# Editing a nanobody against phosphopantothenoylcysteine decarboxylase

## The starting design

The target is a metazoan phosphopantothenoylcysteine decarboxylase, an enzyme of coenzyme A biosynthesis.

Target sequence: MVNVLIGCTGSVATIKLPNLINMLKESHKDLKSNIEVRIVVTEAAKHFISKNELPSNIIVYEDADEWSAWSKRGDPVLHIELGKWAHIFLIAPLDANTLAKISNGYCDNLLTCVARAWERRKPLIFCPAMNSRMYEHPLTSKQICQLKTWGYYLVPVVEKTLMCGDTGTGAMAEINTIVSTVQTFFT

Starting nanobody: QVQLQESGGGLVQAGGSLRLSCAASGTTSGINYMGWYRQAPGKERELVAGIFRSGSTEYADSVKGRFTISRDNAKNTVYLQMNSLKPEDTAVYYCAVMRIEFTRSGDDYDYWGQGTQVTVSS

In silico complex, binder last:
Amino acid sequence: MVNVLIGCTGSVATIKLPNLINMLKESHKDLKSNIEVRIVVTEAAKHFISKNELPSNIIVYEDADEWSAWSKRGDPVLHIELGKWAHIFLIAPLDANTLAKISNGYCDNLLTCVARAWERRKPLIFCPAMNSRMYEHPLTSKQICQLKTWGYYLVPVVEKTLMCGDTGTGAMAEINTIVSTVQTFFT
Amino acid sequence: QVQLQESGGGLVQAGGSLRLSCAASGTTSGINYMGWYRQAPGKERELVAGIFRSGSTEYADSVKGRFTISRDNAKNTVYLQMNSLKPEDTAVYYCAVMRIEFTRSGDDYDYWGQGTQVTVSS
Repeated sequence: MVNVLIGCTGSVATIKLPNLINMLKESHKDLKSNIEVRIVVTEAAKHFISKNELPSNIIVYEDADEWSAWSKRGDPVLHIELGKWAHIFLIAPLDANTLAKISNGYCDNLLTCVARAWERRKPLIFCPAMNSRMYEHPLTSKQICQLKTWGYYLVPVVEKTLMCGDTGTGAMAEINTIVSTVQTFFT
Repeated sequence: QVQLQESGGGLVQAGGSLRLSCAASGTTSGINYMGWYRQAPGKERELVAGIFRSGSTEYADSVKGRFTISRDNAKNTVYLQMNSLKPEDTAVYYCAVMRIEFTRSGDDYDYWGQGTQVTVSS
């Protein structure tokens, strides 16, 4: 059993989440391991996807779930429980805002709290997605480099023209490339 | 192989209203983004409004508060309600659809309508 936590952030690439889930779950046919998937979304990701677009058996966590779980003990536990459950943390898409938060240690939402407490011996795979102007900013390469220094695995952006976005380098990697990268960590 | 059928364009007086429709047919599974672009003579094509399968919308600043986009997912149809029309809104309006194919590559495909003329007289 391989437990994959998928984090989605505020990029139009989030609309591909149903396809990503389907291809990840199908990929275990050639492996001896079953795959369980859970989702964590930022508030910005909800612009692009809603729960009713996903299989009903897929658990989707949002910031409100952390707040309601925390209310009586004073300690957040959901982001710790998710980190313990997950064998692999896949952040796809990783927008510029969340890249900045993770690289600088900010953890003001559920997704970034999971990342902040992530056990580095387990794979964290990140798939940046942003418009080309943001991608070409010097901070982007610096922040990507910081995550790589921590031992996190980059799936590089591609050049793509998006109907609902800018043309240029900064689009999320193809789903097949992401799935192939995740599969390298199945044991 | 998405076919787009636009309707609702025409001539209208300034301050008037029009409602554009675009129905998608053919291979409609995986349609997510639907929207409207416009192109005036001598200008670049620009986004007017778009709507995701989630129901979330986006608008050009020039049309906010005057135009409303909506969709009927069961009919694969997108609508643009255009109120308080101005001569500056005169353009060819194009329906635009993005379809995501559920395959290993996750390819996305853009489809464009033939365009419908909207003319706003002063």

All structures and binding effects here are computed estimates, with no experiment behind them. Residues are numbered sequentially along each chain, without an antibody numbering scheme.

The nanobody's CDR2 sits against target H47, F48, I49 and E53, with binder F52 also reaching target V12, I15 and C164. CDR3 runs along the target helix bearing I15, K16 and N19, and its D108 forms salt bridges with target K16 and K160. Target M163, in a loop, is surrounded by binder Y33, Y37, A96, M98, D110 and W112. All edits are to the nanobody, and the starting design is the first running best.

## Candidate 1: S54P

S54P is predicted to be very harmful, leaving no reliable binding pose. In CDR2, S54 hydrogen-bonds to the backbone of target H47 and rests against target I49. Proline has neither a hydroxyl nor a backbone NH to donate, and it restricts the loop's shape; either could explain the loss.

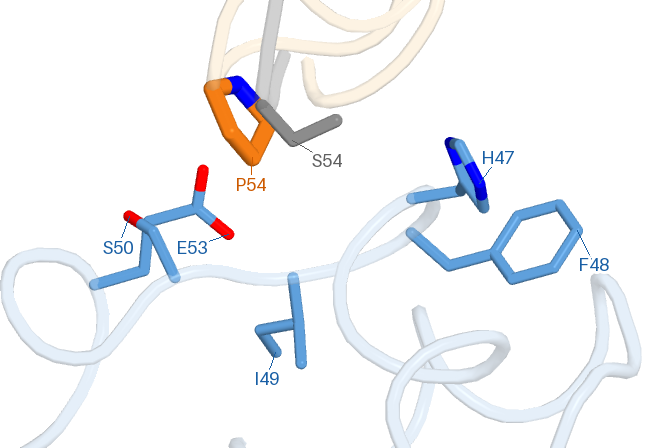
S54P overlaid on the earlier pose near target H47, F48 and I49, with the old side chain gray, the new one orange and target residues blue. Here and below, any dashes link polar atoms that lie close in one sampled model; the text counts only contacts that most of the models share.

## Candidate 2: T103A and G106Y

Together, T103A and G106Y make a far poorer predicted binder, with no dependable placement. In the running best, the backbone of T103 hydrogen-bonds to target N19, while G106 skims target K16, N19 and I175. A tyrosine ring may crowd this stretch of CDR3, but the two effects cannot be separated here.

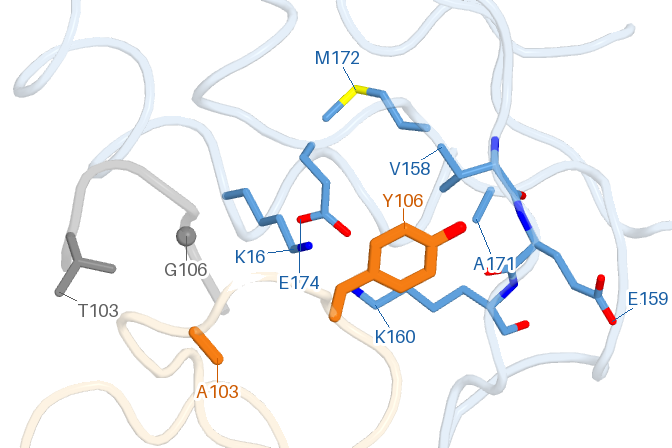
T103A and G106Y overlaid on the earlier pose, with target K16, K160 and E174.

## Candidate 3: T103L

T103L alone is predicted to be strongly harmful, and the complex becomes uncertain. Leucine retains the backbone groups that could bond to target N19, so the contacts do not explain this. Threonine may help shape CDR3.

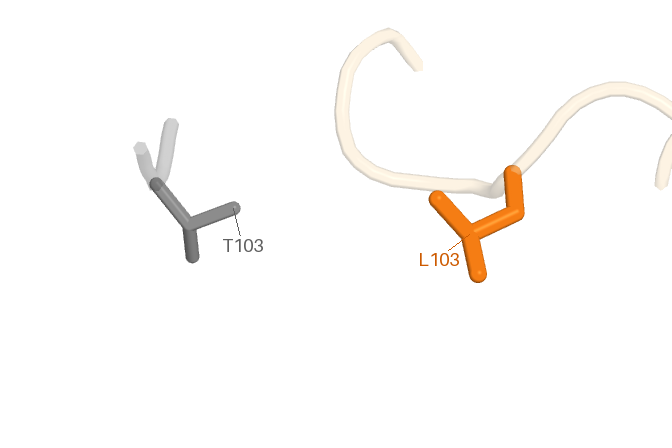
T103L overlaid on the earlier pose, with no target residue close enough to draw.

## Candidate 4: F52Y and R53K

The combination of F52Y and R53K is predicted to be helpful and becomes the running best. Where F52 touched target V12, I15, F48 and C164, Y52 lies against target H47 and F48. Binder K53 keeps a positive charge but has less contact with target E53 than the arginine had. Tyrosine, still aromatic but with a polar tip, may suit the histidine and phenylalanine rings, though neither edit can claim the gain alone.

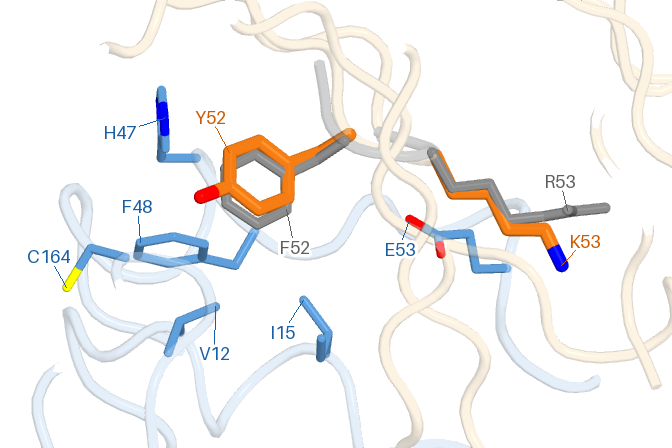
F52Y and R53K beside target V12, I15, H47, F48 and E53.

## Candidate 5: Y52R and S105T

With Y52R and S105T, the nanobody is a much poorer predicted binder and finds no convincing pose. Arginine replaces the ring against target H47 and F48 with a flexible, charged chain. Threonine adds a branch where the backbone of S105 hydrogen-bonds to that of target I175. Either could be disruptive.

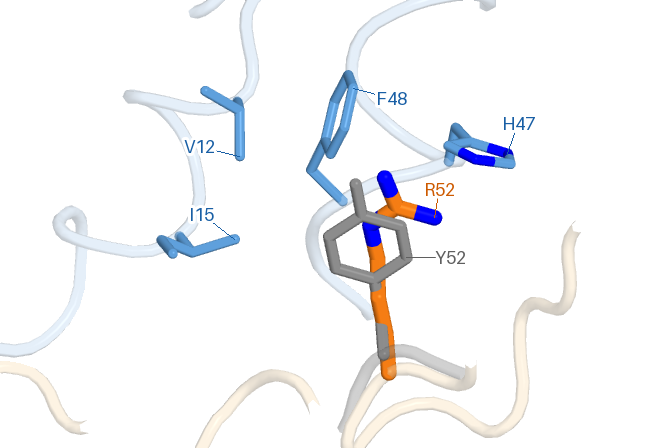
Y52R overlaid on the earlier pose, with target V12, I15, H47 and F48.

## Candidate 6: Y33R and S56F

Y33R with S56F is predicted to be harmful. In CDR1, R33 only grazes target M163, which the tyrosine packed against. F56 contacts target H47 and F48 but gives up the serine's hydrogen bond to the H47 backbone. Binder Y52 also loses target H47, and binder A96 loses target M163. The new ring apparently does not make up for the looser fit elsewhere.

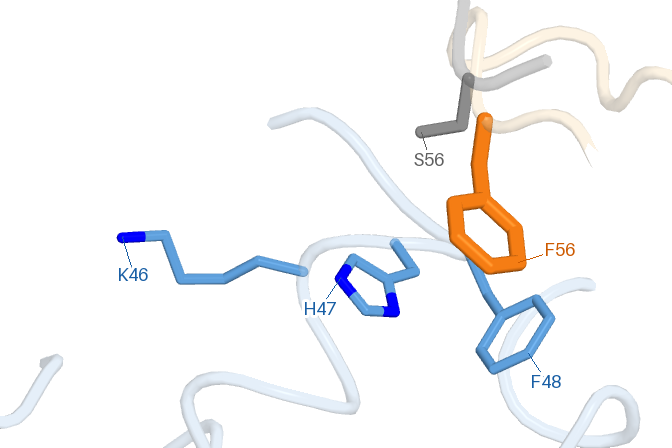
S56F beside target K46, H47 and F48.

## Candidate 7: S54E

S54E gives a far poorer predicted binder whose position on the target is unresolved. Glutamate is longer than serine and cannot replace its hydroxyl as a donor to the backbone of target H47. As with proline, a close polar fit is probably lost, and the charge may also sit badly near target E53.

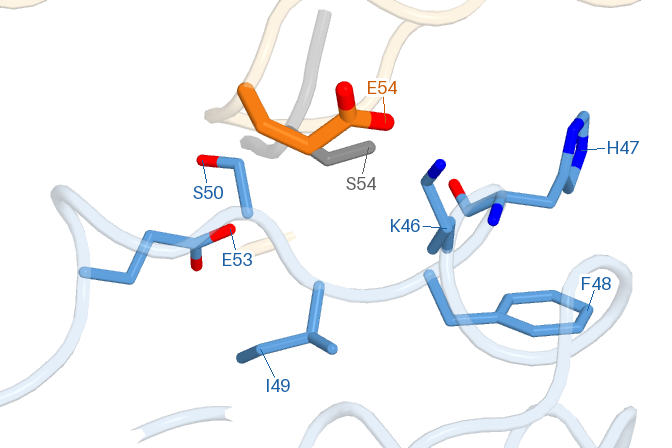
S54E overlaid on the earlier pose, with target H47, F48, I49 and E53.

## Candidate 8: R104K

R104K is predicted to be harmless, with no real gain, so R104 stays. The arginine lies against target M23 and shares a backbone hydrogen bond with target N176; lysine merely brushes M23. These CDR3 contacts seem to contribute little, at least while the residue remains long and basic.

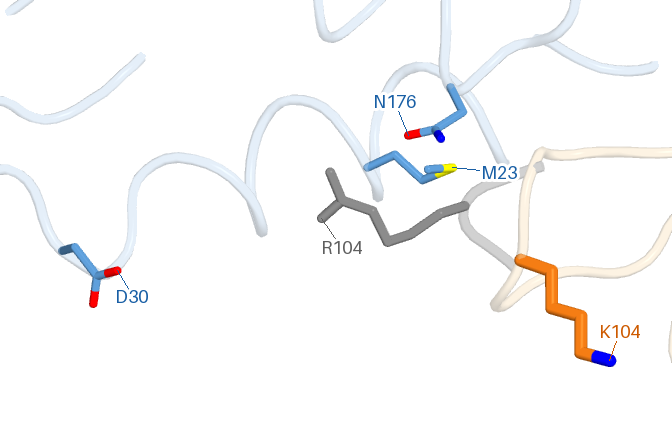
R104K with target M23, D30 and N176.

## Candidate 9: N32Q and T57H

Pairing N32Q with T57H is predicted to be very harmful, and no trustworthy pose emerges. N32 in CDR1 sits against target I15, while T57 in CDR2 has only a glancing contact with target H47. Both replacements are larger, so crowding is plausible, but its source is unclear.

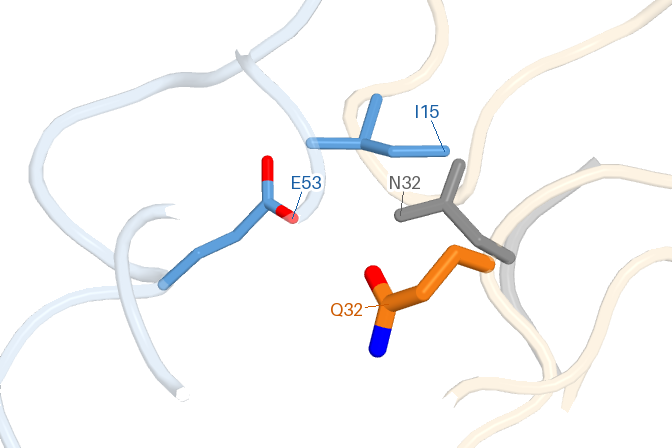
N32Q with target I15 and E53.

## Candidate 10: S56G

S56G yields a better predicted binder and is carried forward as the running best. Glycine gives up the serine's hydrogen bond and most of its contact with target H47, and binder R104 loses its backbone bond to target N176. Meanwhile, binder S54 gains contact with target F48. A small, flexible residue may let CDR2 settle more closely, which would also fit the poorer result for the pair containing F56.

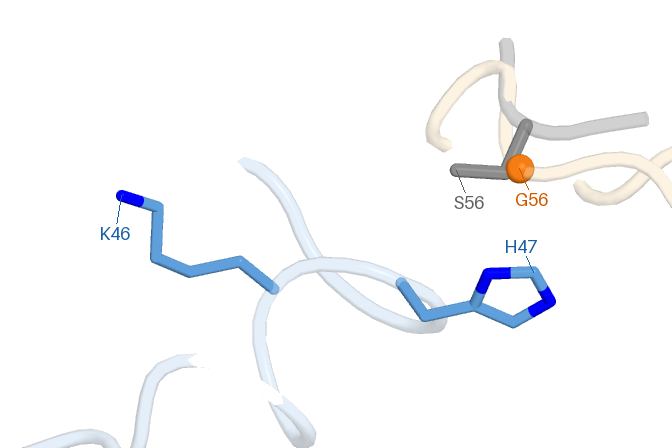
S56G beside target K46 and H47.

## Candidate 11: G106Y

On its own, G106Y is predicted to be severely harmful, with no credible pose. G106 lies just within reach of target K16 and N19, and CDR3 may need glycine's small size or backbone freedom there. This edit could account for candidate 2, leaving the effect of T103A unknown.

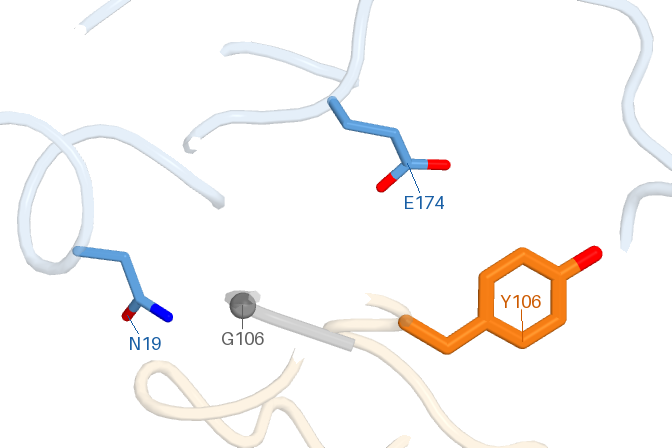
G106Y overlaid on the earlier pose, with target N19 and E174.

## Candidate 12: M98V

M98V makes a poorer predicted binder. In the running best, this CDR3 methionine reaches target I15, whereas the shorter valine contacts target M163. Binder D108 also loses its packing against target K16. Both side chains are hydrophobic, so methionine's reach is probably what matters.

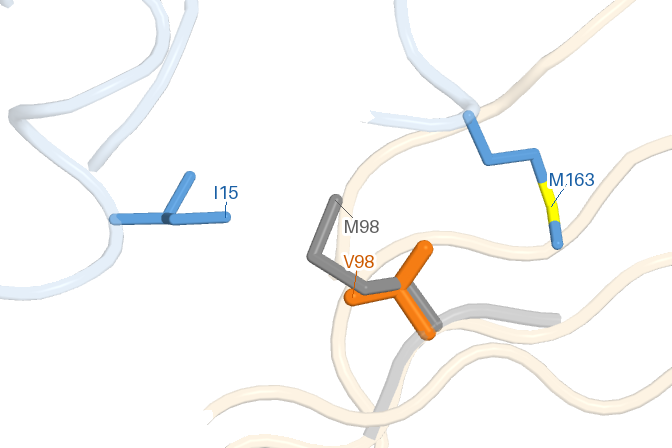
M98V with target I15 and M163.

## Candidate 13: Y52T and D107N

The predicted effect of Y52T with D107N is very harmful, and the binding mode becomes uncertain. In the running best, Y52 spans target V12, I15, H47 and F48, a patch too broad for threonine to cover. D107N removes a negative charge near target E174, which should ease repulsion. The lost ring is therefore the likelier cause, though it is not tested alone.

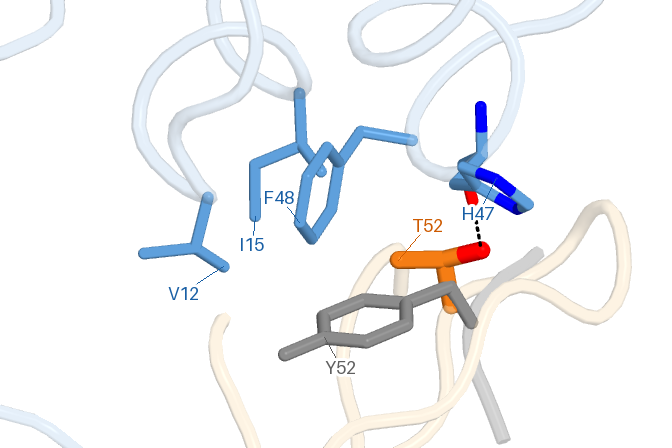
Y52T with target V12, I15, H47 and F48.

## Candidate 14: S54T and D110L

S54T and D110L produce a much poorer predicted binder, although both positions keep their contacts. T54 retains the hydrogen bond to target H47 and adds packing there, and L110 meets target M163 as the aspartate did.

Elsewhere, binder K53, A96 and M98 lose their packing against target E53, M163 and I15, respectively, and binder E44 comes near the like-charged target D166. This suggests that the whole nanobody shifts, whether through the extra methyl group at 54 or the lost charge at 110.

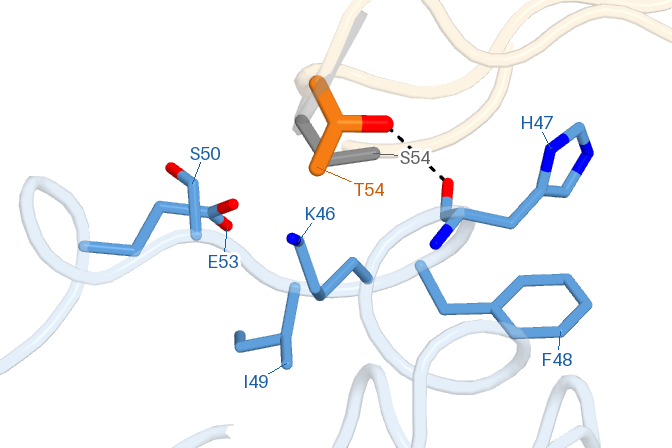
S54T beside target H47, F48 and I49.

## Candidate 15: G56M and G106D

G56M plus G106D is predicted to be highly harmful, leaving no well-defined complex. G56 lightly touches target H47, and G106 does the same at target K16 and N19. Aspartate might seem a partner for that lysine, but both edits add bulk and limit backbone freedom where other candidates favor glycine.

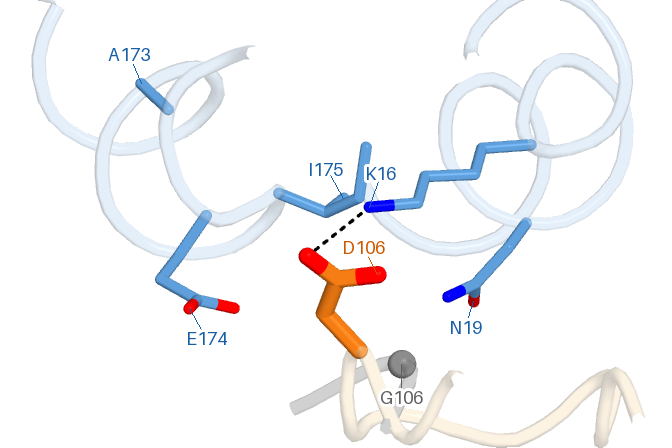
G106D with target K16, N19, E174 and I175.

## Candidate 16: Y52K and D110E

A far poorer predicted binder results from Y52K and D110E, again without a reliable pose. Lysine puts a charge where the ring covers target V12, I15, H47 and F48, and glutamate lengthens the acid beside target M163. Each nonaromatic replacement at 52 has fared badly, though always alongside another edit.

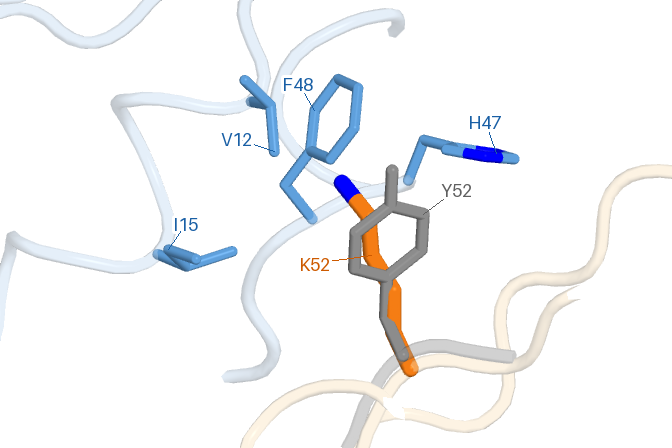
Y52K overlaid on the earlier pose, with target V12, I15, H47 and F48.

## Candidate 17: T57A and F102T

T57A with F102T is predicted to be helpful, and both edits join the running best. A57 grazes target H47 much as the threonine did. In CDR3, T102 gives up the phenylalanine's packing against target P18 and N19, keeping only a light touch on N19. Contacts at the edited positions do not explain the gain; smaller side chains may let the loops seat more easily.

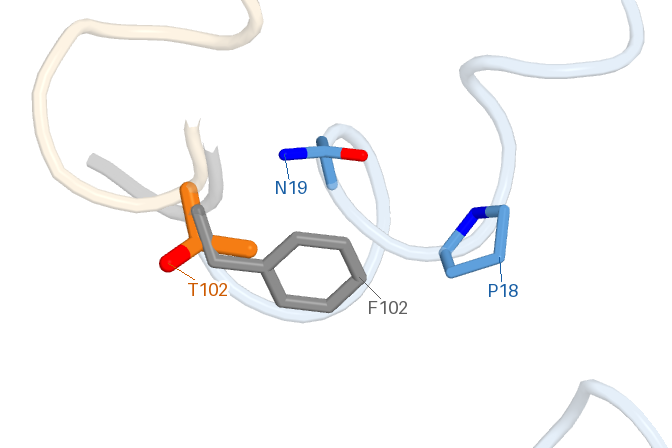
F102T beside target P18 and N19.

## Candidate 18: K53R and G106V

K53R and G106V together are predicted to be very harmful. The restored binder R53 contacts target E53, as the lysine does in the running best. V106 presses against target N19 and I175, but the glycine's backbone hydrogen bond to target K16 is gone. Binder M98 loses target I15, and binder D108 no longer packs against target K16. Given the other results at 106, valine displacing CDR3 is the more plausible cause.

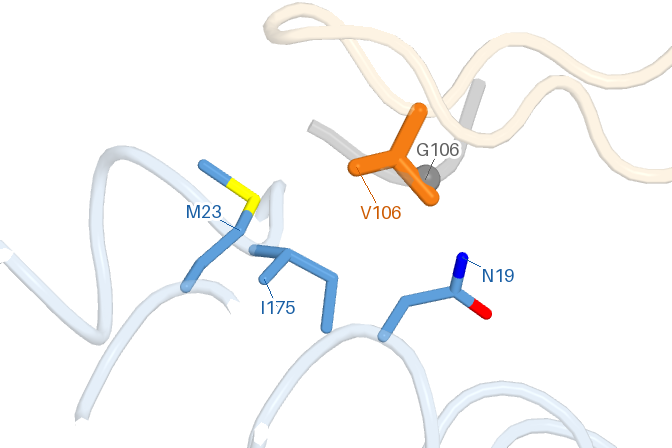
G106V with target N19, M23 and I175.

## The final design

Candidate 17 is the overall best, carrying F52Y, R53K, S56G, T57A and F102T. It is a far better predicted binder than the starting design, and its interface is modelled with confidence.

Final nanobody: QVQLQESGGGLVQAGGSLRLSCAASGTTSGINYMGWYRQAPGKERELVAGIYKSGGAEYADSVKGRFTISRDNAKNTVYLQMNSLKPEDTAVYYCAVMRIETTRSGDDYDYWGQGTQVTVSS

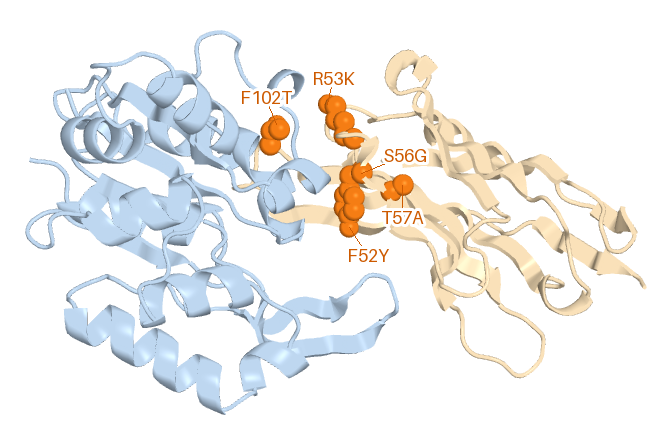
The whole final complex, with the target pale blue, the binder pale orange and side chains that differ from the start as orange spheres.

## What this target wants from a binder

The predictions favor an aromatic residue at binder position 52, covering target V12, I15, H47 and F48, and a small serine at 54 bonding to the H47 backbone. Beside these, the best design has a basic residue at 53 facing target E53, glycine at 56 and alanine at 57.

Target I15 is met by binder N32, I100 and the long hydrophobic M98, while target M163 is enclosed by binder Y33, Y37, A96, D110 and W112. Binder D108 supplies the acid for target K16 and K160, and G106 lets the backbone bond to K16. Several of these residues are never edited alone, or at all, so their roles rest mainly on modelled contacts.

The predictions argue against proline or glutamate at 54, leucine at 103, valine at 98 and larger residues at 106. Paired edits also caution against losing the ring at 52 or adding bulk at 56. Position 104 tolerates lysine, and 102 needs no ring. Extra local contact appears to be a poor trade when it loosens the fit around target I15, K16 and M163.